User: The target is the MrpR N-terminal core-binding domain-containing protein from Bacillaceae.

Target sequence: MYNETIKKKYLNNNKNALEKLFSLSSHYEEMYKTDLCDFNLTQFKIFISETRNKSKEDLFATVDSINDYVDWSIREGIKKSNINPLAILDEEWMDDFF

Starting antibody Fv, with heavy (HC) and light (LC) chains each numbered sequentially: VH: QVQLQESGPGLVKPSETLSLTCTVSGGSIDSDDFLLGWIRQPPGKGLEWIGSIYVGEYIKYNPSLKSRVTISVDTSKNQFSLKMNSMTAADTAVYYCARIGFYVGPRSSESGKLYFDYWGQGTLVTVSS VL: QSALTQPPSVSGAPGQRVAISCTGSSANTRGRFVVHWYQQLPRTAPKLLIYGNSERPSGVPDRFSGSQSGTSASLVITGLQPEDEADYFCQSTERYKVVAVFGTGTKVTVL

The two are predicted to dock like this:
């Protein structure tokens, strides 16, 4: 788990155990040398495409899970930027994933 | 403090291209944290979003205007620009640039919903022969 | 077409309470319905008044409050003052988060 201390703080404060998400993201975090909360839009798009969502509803749930962590990181002052790059994803963009 | 100042012609002839510039002070448009949109308001009417530039140079346009509109950025001049082709009398409006904010809510389904936290004073564009 | 619906006008005497509704459609409300509000004084630019349904920016008096339920949101002005006479616009998003959609606008008149 990349930045294990930060991610454990998130998991303890949120009953939604997204350990699966952090397990999947750790490969990309090591490759980019970057915490998931600090991914740029390109890095997010690559990661989301690899989660292999089978429906638009599954894609929304995946994006919402990532957003929950990124937005938590903003609220906690862990992420330096107040901007979550996934905020630009719309339904049209999500359709293009399929 | 952030300031936004629109500039451009006040009068445009029908069929010509409108070109407007928003000059930003108190922040850098080269920053991923500085996102801008164009909004217009015909006299006595409501607000219409024209388009915005987001992180990663992602640009989104109002579908009803997309065929006529180009939004661009000149980071060396800290400027955000709008071009609108084929102007008609229906395009007479006050044109605003505005800074985009992202709401960070208690749930992800509420977060990231855009708002406009600071507006320029606006510039009236009249389309008349 | 996707405009949020607001009453065209509301009025009240000084000190009274007025409420402005903002109603969206299912296209406007993908996920949770989140509404922002703007005050526009005559011949001025809009100013952010409420964001995230109920949050007030610094400098906005607490007599302005917002709430949301279902596909509807409400702006309430208590202790109505003459300077509150303005147009009020709600705003939300379409296609998830990034397509801004404004309400039809409400003129508040102070009697």
């Amino acid at each position: 788990m990349y930045n294990e201390t930060i991610k454990k703080k998130y998991l303890n404060n949120n009953k939604n155990a997204l350990e699966k998400l952090f397990s999947l993201s750790s490969h990309y975090e090591e490759m980019y040398k970057t915490d998931l909360c600090d991914f740029n839009l390109t890095q997010f798009k690559i990661f989301i495409s690899e989660t292999r969502n089978k429906s638009k509803e599954d894609l929304f749930a995946t994006v919402d899970s990532i957003n929950d962590y990124v937005d938590w990181s903003i609220r906690e002052g862990i992420k330096k930027s107040n901007i979550n790059p996934l905020a630009i994803l719309d339904e049209e963009w999500m359709d293009d994933f399929f | 403090q952030v300031q936004l100042q629109e500039s451009g012609p006040g009068l445009v002839k029908p069929s010509e291209t409108l070109s407007l510039t928003c000059t930003v002070s108190g922040g850098s448009i080269d920053s991923d944290d500085f996102l801008l949109g164009w909004i217009r308001q015909p006299p006595g009417k409501g607000l219409e979003w024209i388009g915005s530039i987001y992180v990663g140079e992602y640009i989104k346009y109002n579908p009803s205007l997309k065929s006529r509109v180009t939004i661009s950025v000149d980071t060396s001049k800290n400027q955000f620009s709008l071009k609108m082709n084929s102007m008609t009398a229906a395009d007479t409006a006050v044109y605003y640039c505005a800074r985009i904010g992202f709401y960070v809510g208690p749930r992800s389904s509420e977060s990231g919903k855009l708002y406009f936290d600071y507006w320029g004073q606006g510039t009236l564009v009249t389309v008349s022969s | 077409q996707s405009a949020l619906t607001q009453p065209p006008s509301v009025s009240g005497a000084p000190g009274q309470r007025v409420a402005i509704s903002c109603t969206g459609s299912s296209a406007n409300t993908r996920g949770r319905f989140v509404v922002h509000w703007y005050q526009q004084l005559p011949r001025t630019a809009p100013k952010l008044l409420i964001y995230g349904n109920s949050e007030r920016p610094s400098g906005v008096p607490d007599r302005f409050s917002g709430s949301q339920s279902g596909t509807s949101a409400s702006l309430v002005i208590t202790g109505l003052q003459p300077e509150d006479e303005a147009d009020y616009f709600c705003q939300s998003t379409e296609r998830y988060k990034v397509v801004a959609v404004f309400g039809t606008g409400t003129k508040v008149t102070v009697l």

Model: All structures and outcomes here are model predictions, and none has been tested experimentally.

User: Is the HC Asp33Gly variant predicted to strengthen or weaken binding?

Model: Neither; predicted binding stays about the same. In CDR-H1, Asp33 hydrogen-bonds to target Ser81 and rests against target Ile83. Glycine only grazes Ile83, but new contacts from HC Leu35 to target Ile88 and HC Glu57 to target Leu41 may compensate. The starting design remains the baseline.

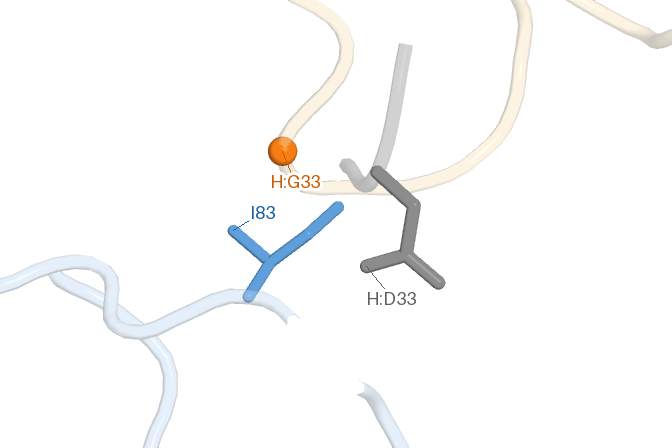
HC Asp33Gly near target Ile83, with the old binder overlaid on the new pose, the old side chain gray, the new residue orange and the target blue. These views use one predicted model apiece and draw its polar contacts as dashes; the text goes by what most predictions agree on, which may be fewer bonds.

User: Estimate whether HC Asp33Leu, HC Gly112Glu and LC Arg95Lys together improve, impair or maintain binding.

Model: They are expected to maintain it, so the baseline stays. HC Leu33 keeps the contact with target Ile83 but cannot hydrogen-bond to Ser81. In CDR-H3, Glu112 bonds to target Asn84, while CDR-L3 Lys95 forms a salt bridge with target Asp64. Repulsion between HC Glu112 and nearby target Asp71 may offset those gains.

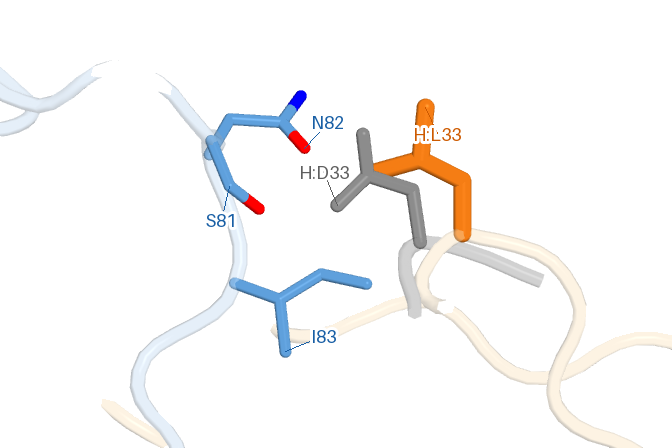
HC Asp33Leu beside target Ser81, Asn82 and Ile83.

User: Is combining HC Ser109Gly, LC Arg95Asn and LC Tyr96Phe harmful or helpful?

Model: Neither, by prediction, and none is kept. The first two positions have no steady target contact before or after. In CDR-L3, Phe96 loses tyrosine's hydrogen bond to target Asp64, but still lies against target Phe60 and Met94 and gains a backbone hydrogen bond with Glu91. The ring may matter more than the hydroxyl.

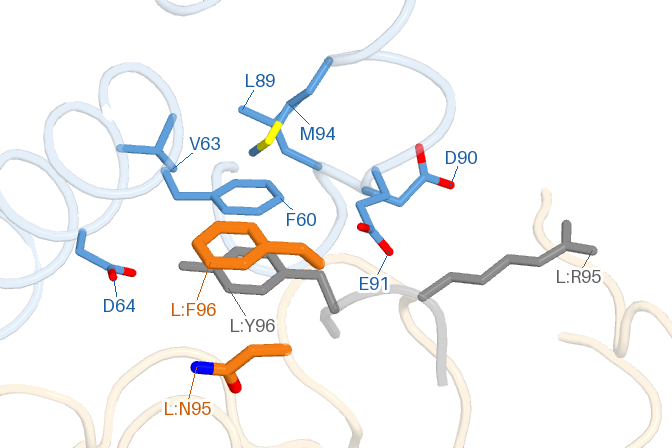
LC Tyr96Phe and Arg95Asn, with target Phe60, Asp64, Glu91 and Met94.

User: How's binding affected by HC Val104Asp with LC Arg95Glu and Tyr96His?

Model: Very negatively, in the prediction, and the baseline stands. No reliable complex emerges, so the new contacts are unknown. In CDR-H3, Val104 normally sits against target Asp71, Ile74 and Arg75. Adding acids near an acidic helix could be costly, as could a more polar ring at LC 96, but these effects cannot be separated.

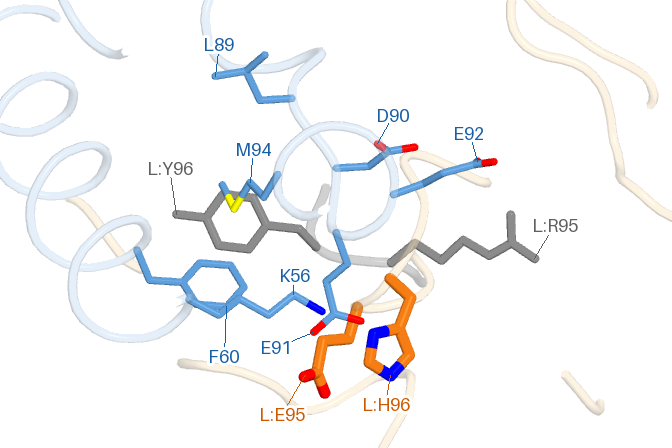
LC Tyr96His and Arg95Glu overlaid on the earlier pose, near target Phe60, Asp90, Glu91 and Met94.

User: In the computational model, does LC Arg95Ser tighten or loosen the complex?

Model: Neither; modelled binding is about the same, and arginine stays. Neither side chain steadily engages the target, which suggests that this positive charge is dispensable.

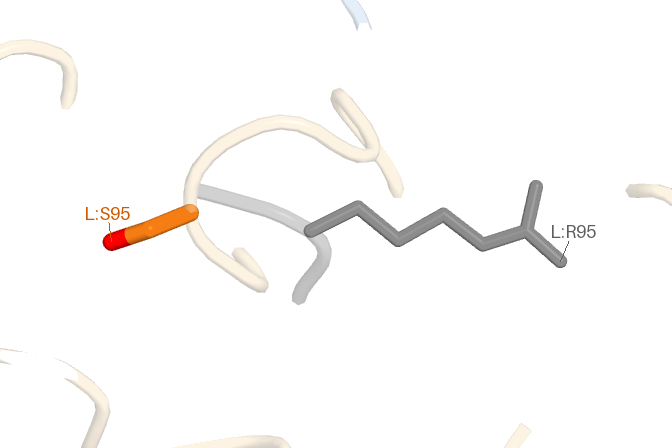
LC Arg95Ser, with the old binder overlaid on the new pose and no target residue close enough to draw.

User: Is HC Val55Ile predicted to strengthen or weaken binding?

Model: Predicted to strengthen it, and this variant becomes the baseline. In CDR-H2, valine only brushes target Ile88. Isoleucine, one carbon larger, reaches target Ile83, Pro85 and Ile88, probably covering this hydrophobic patch better. HC Tyr58 also gains a hydrogen bond to target Asp90, while target Asp71 trades a hydrogen bond with HC Ser111 for a salt bridge with HC Lys113.

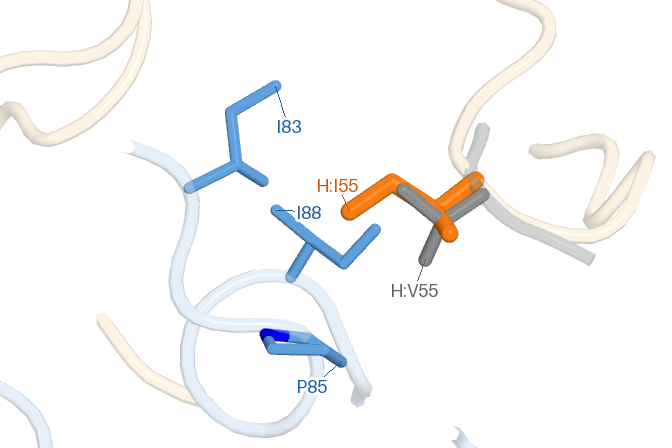
HC Val55Ile with target Ile83, Pro85 and Ile88.

User: Estimate whether HC Tyr54Asn improves, impairs or maintains binding.

Model: It is expected to impair it, so tyrosine stays. Both residues contact target Ile88 from CDR-H2, but a small polar amide probably covers it less well than an aromatic ring. A salt bridge from HC Lys60 to target Glu92 also disappears.

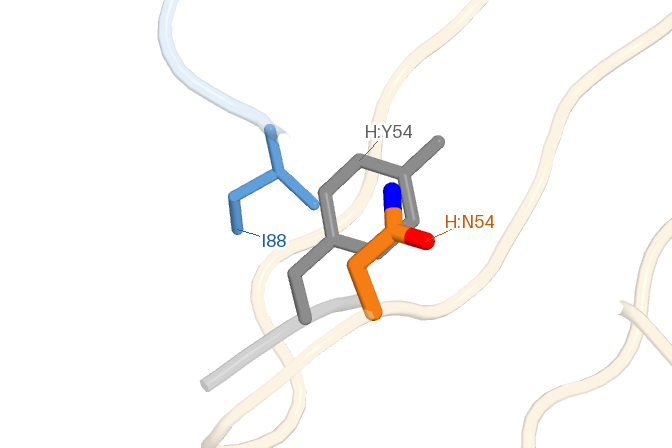
HC Tyr54Asn beside target Ile88.

User: Is LC Glu94Asp harmful or helpful?

Model: Harmful, by prediction, and it is dropped. Neither acid has a steady target contact from this CDR-L3 position, so the effect seems indirect. LC Tyr96 loses its hydrogen bond to target Asp64 and HC Phe102 loses contact with target Ile88, perhaps because the shorter side chain shifts the loops.

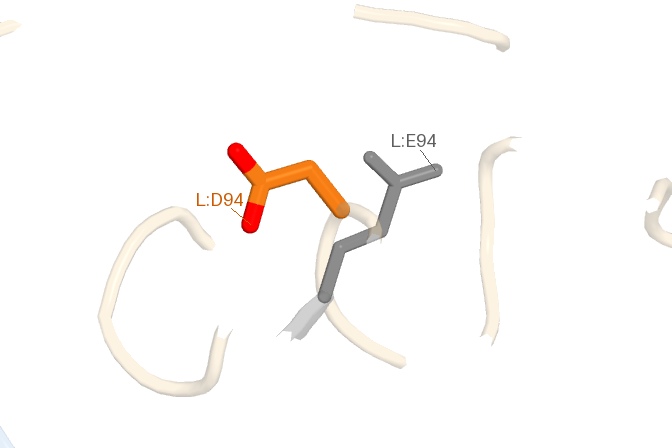
LC Glu94Asp, with the old binder overlaid on the new pose and no target residue within drawing range.

User: How's binding affected by HC Ser108Glu, HC Ser109Lys and LC Val99His?

Model: Positively, in the prediction, and all three join the baseline. Two previously idle positions engage: CDR-H3 Lys109 forms a salt bridge with target Asp68, and CDR-L3 His99 touches target Ile88 and hydrogen-bonds to its backbone. HC Glu108 contacts target Asp68 as serine does, but brings like charges together, so it may simply be tolerated. No single replacement can take the credit.

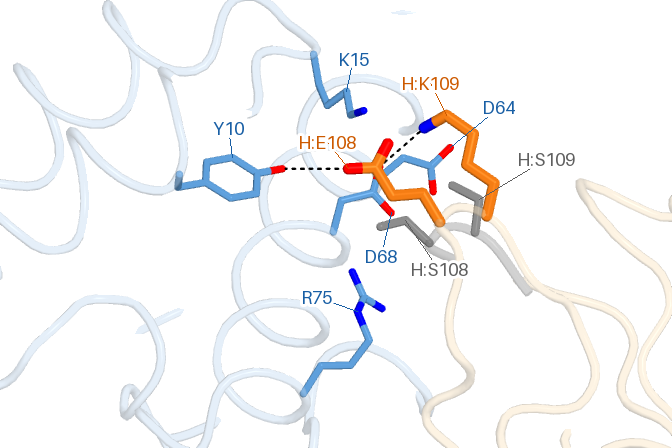
HC Ser108Glu and Ser109Lys near target Asp64, Asp68 and Arg75.

User: In the model, does HC Phe102Met tighten or loosen the complex?

Model: Neither; modelled binding hardly changes, and phenylalanine stays. Methionine preserves this CDR-H3 position's contacts with target Ile83, Asn84 and Ala87, though not Ile88. A flexible hydrophobic chain can apparently do much of the ring's job.

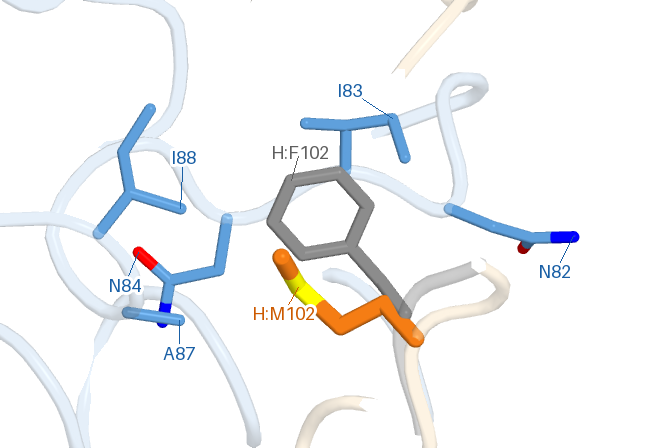
HC Phe102Met among target Ile83, Asn84, Ala87 and Ile88.

User: Is HC Leu36Trp predicted to strengthen or weaken binding?

Model: Predicted to strengthen it, so it enters the baseline. Neither residue steadily contacts the target, but its CDR-H1 neighbours gain: HC Asp32 meets target Ser81, HC Asp33 hydrogen-bonds to the backbone of target Asn82, and HC Leu35 meets target Ile83. The bulkier side chain may reposition the loop, outweighing losses such as the salt bridge from HC Lys113 to target Asp71.

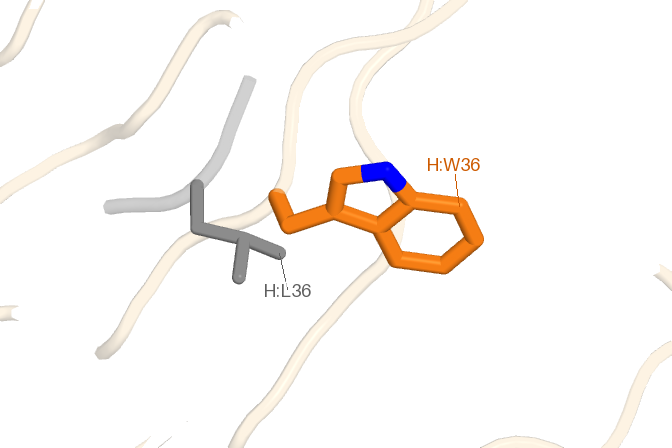
HC Leu36Trp, with no target residue near enough to show.

User: Estimate whether LC Tyr96Asn improves, impairs or maintains binding.

Model: It is expected to impair it severely, and is not kept. Tyrosine lies against target Phe60 and Met94, hydrogen-bonds to Asp64 and Asn67, and pairs backbone to backbone with Glu91. Asparagine loses all of these and touches only target Asp90. Since the earlier phenylalanine variant holds up, the missing ring is the likely cause.

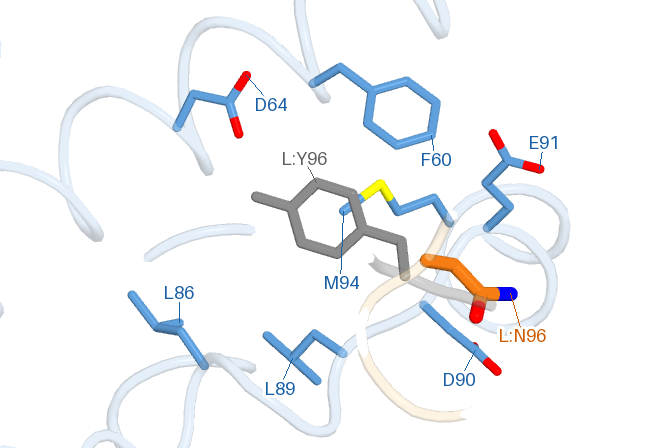
LC Tyr96Asn with target Phe60, Asp64, Asp90, Glu91 and Met94.

User: Is HC Val104Thr harmful or helpful?

Model: Harmful, according to the model, so valine stays. Threonine has a similar shape and adds a hydrogen bond to target Asp71, but loses contact with target Arg75, and several CDR-H1 contacts vanish too. The spot beside target Ile74 seems to prefer a methyl to a hydroxyl, which is costly to remove from water.

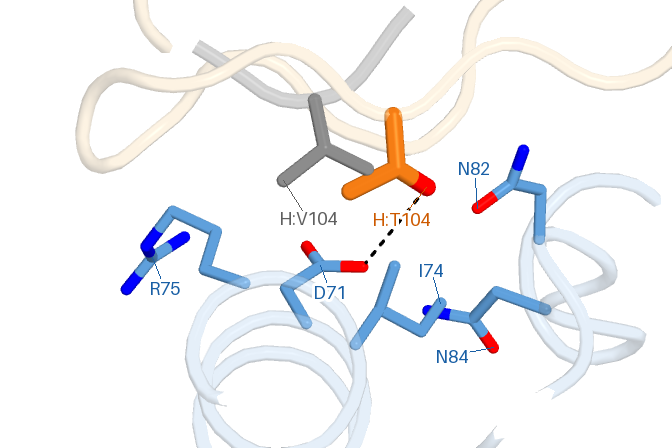
HC Val104Thr near target Asp71, Ile74 and Arg75.

User: How's binding affected by HC Leu114Tyr?

Model: Negatively, in the prediction, and the baseline is unchanged. In CDR-H3, leucine rests on target Ile88. Tyrosine exchanges that for a hydrogen bond to the backbone of target Ala87, and HC Tyr58 loses contact with target Leu89. The new bond apparently does not repay the lost hydrophobic packing.

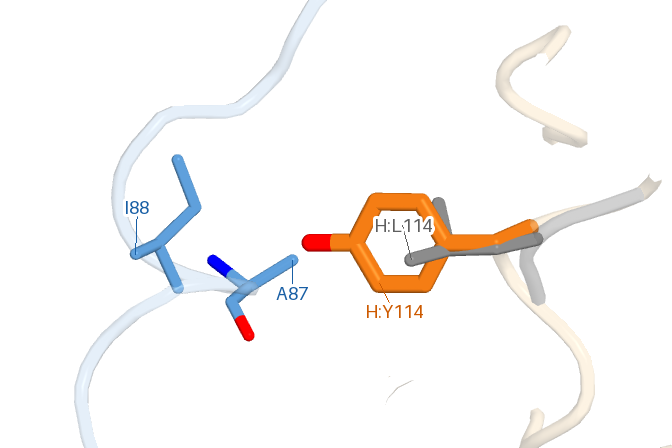
HC Leu114Tyr beside target Ala87 and Ile88.

User: In the model, do HC Glu108Arg, HC Gly112Leu and LC Tyr96Leu tighten or loosen the complex?

Model: They loosen the modelled complex greatly, leaving no dependable arrangement to inspect, and are discarded. Arginine ought to relieve the repulsion with target Asp68, but HC Leu112 adds bulk near target Ala87, and LC 96 loses its ring. That loss fits the asparagine result, though this variant cannot isolate it.

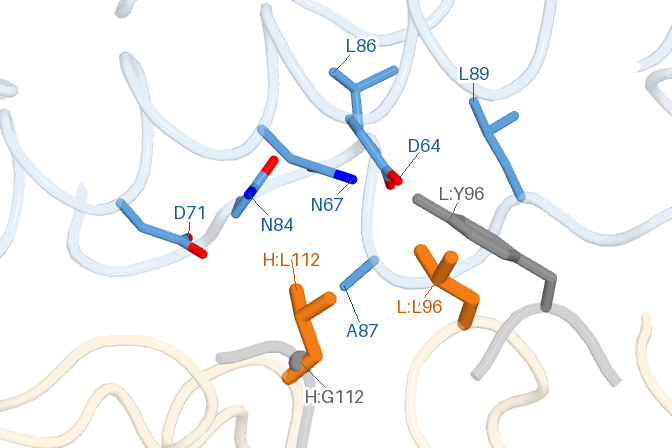
LC Tyr96Leu and HC Gly112Leu with target Asp64, Asn67, Asp71 and Ala87.

User: Are HC Tyr54Trp, Tyr58Gln and Arg107Leu together predicted to strengthen or weaken binding?

Model: Predicted to weaken it, so none is carried forward. HC Trp54 adds contact with target Pro85, and the backbone of CDR-H3 Leu107 bonds to target Arg75. However, CDR-H2 Tyr58 covers target Leu41, Ile88 and Leu89 and hydrogen-bonds to Asp90, whereas glutamine merely skims Leu41 and Ile88. That loss plausibly outweighs the gains.

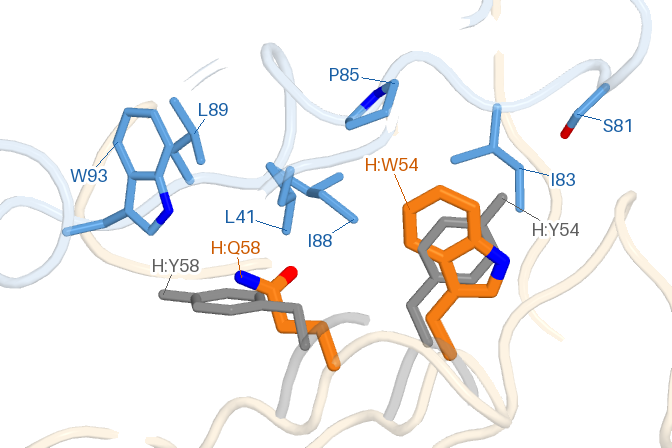
HC Tyr58Gln and Tyr54Trp with target Leu41, Ile83, Pro85, Ile88 and Leu89.

User: Estimate whether HC Asp33Glu, HC Gly105Val and LC Arg95Gly improve, impair or maintain binding.

Model: They are expected to impair it sharply, and the baseline stays. The model cannot place this variant reliably. In the baseline, HC Asp33 bonds to target Asn82, and the backbone of CDR-H3 Gly105 bonds to target Arg75. Since HC 33 and LC 95 tolerate other replacements in earlier variants, valine distorting the loop is a reasonable but unproven explanation.

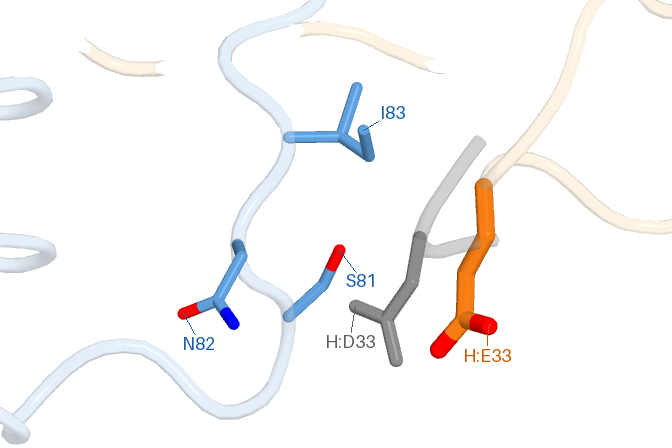
HC Asp33Glu near target Ser81, Asn82 and Ile83.

User: Is HC Tyr58Leu with LC Arg95Tyr and His99Leu harmful or helpful?

Model: Harmful, by prediction, so these are dropped. HC Leu58 still meets target Leu41 and Ile88 but loses Leu89 and the hydrogen bonds to Asp90. LC Leu99 gives up histidine's bond to the backbone of target Ile88, and LC Tyr95 scarcely reaches target Asp64. Hydrophobicity alone seems insufficient where the target also offers polar partners.

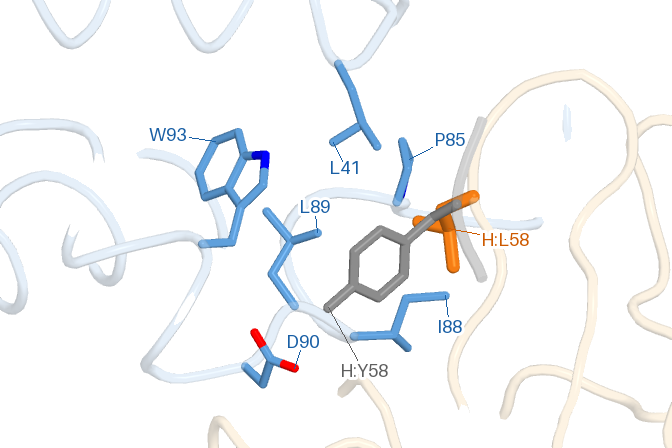
HC Tyr58Leu among target Leu41, Ile88, Leu89 and Asp90.

User: Which design comes out best overall?

Model: The one carrying HC Leu36Trp, Val55Ile, Ser108Glu and Ser109Lys with LC Val99His. Its predicted binding is far better than the starting design's, and its interface is modelled with confidence.

Final sequences: VH: QVQLQESGPGLVKPSETLSLTCTVSGGSIDSDDFLWGWIRQPPGKGLEWIGSIYIGEYIKYNPSLKSRVTISVDTSKNQFSLKMNSMTAADTAVYYCARIGFYVGPREKESGKLYFDYWGQGTLVTVSS VL: QSALTQPPSVSGAPGQRVAISCTGSSANTRGRFVVHWYQQLPRTAPKLLIYGNSERPSGVPDRFSGSQSGTSASLVITGLQPEDEADYFCQSTERYKVHAVFGTGTKVTVL

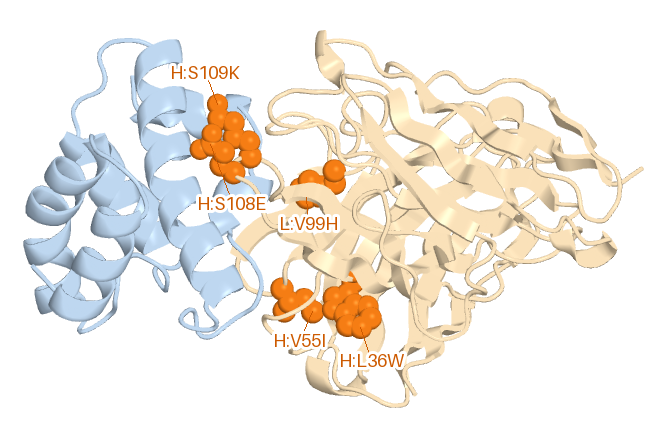
The whole final complex, with the target pale blue, the binder pale orange and side chains that differ from the start as orange spheres.

User: What does this target want from a binder?

Model: The predictions favor hydrophobic cover over target Ile83, Ala87 and Ile88, supplied by HC Leu35, Tyr54, Phe102 and Leu114, with methionine acceptable at HC 102. Isoleucine at HC 55 helps when introduced, although it is not among the final design's steady contacts. Tryptophan at HC 36 seems to help indirectly, by positioning CDR-H1.

They also favor rings that combine packing with hydrogen bonds: LC Tyr96 against target Phe60 and Met94, and HC Tyr58 spanning target Leu41, Ile88, Leu89 and Asp90. Beside target Ile74 and Arg75, nonpolar HC Val104 is preferred and HC Gly105 is probably worth preserving. Polar support comes from LC His99 at the backbone of target Ile88, and from HC Lys60 and Lys66 opposite target Asp90 and Glu92.

The predictions argue most clearly against removing the ring at LC 96. They also disfavor small polar residues in place of the CDR-H2 tyrosines, shortening LC Glu94, and trading hydrophobic contact for a hydrogen bond at HC 104 or 114.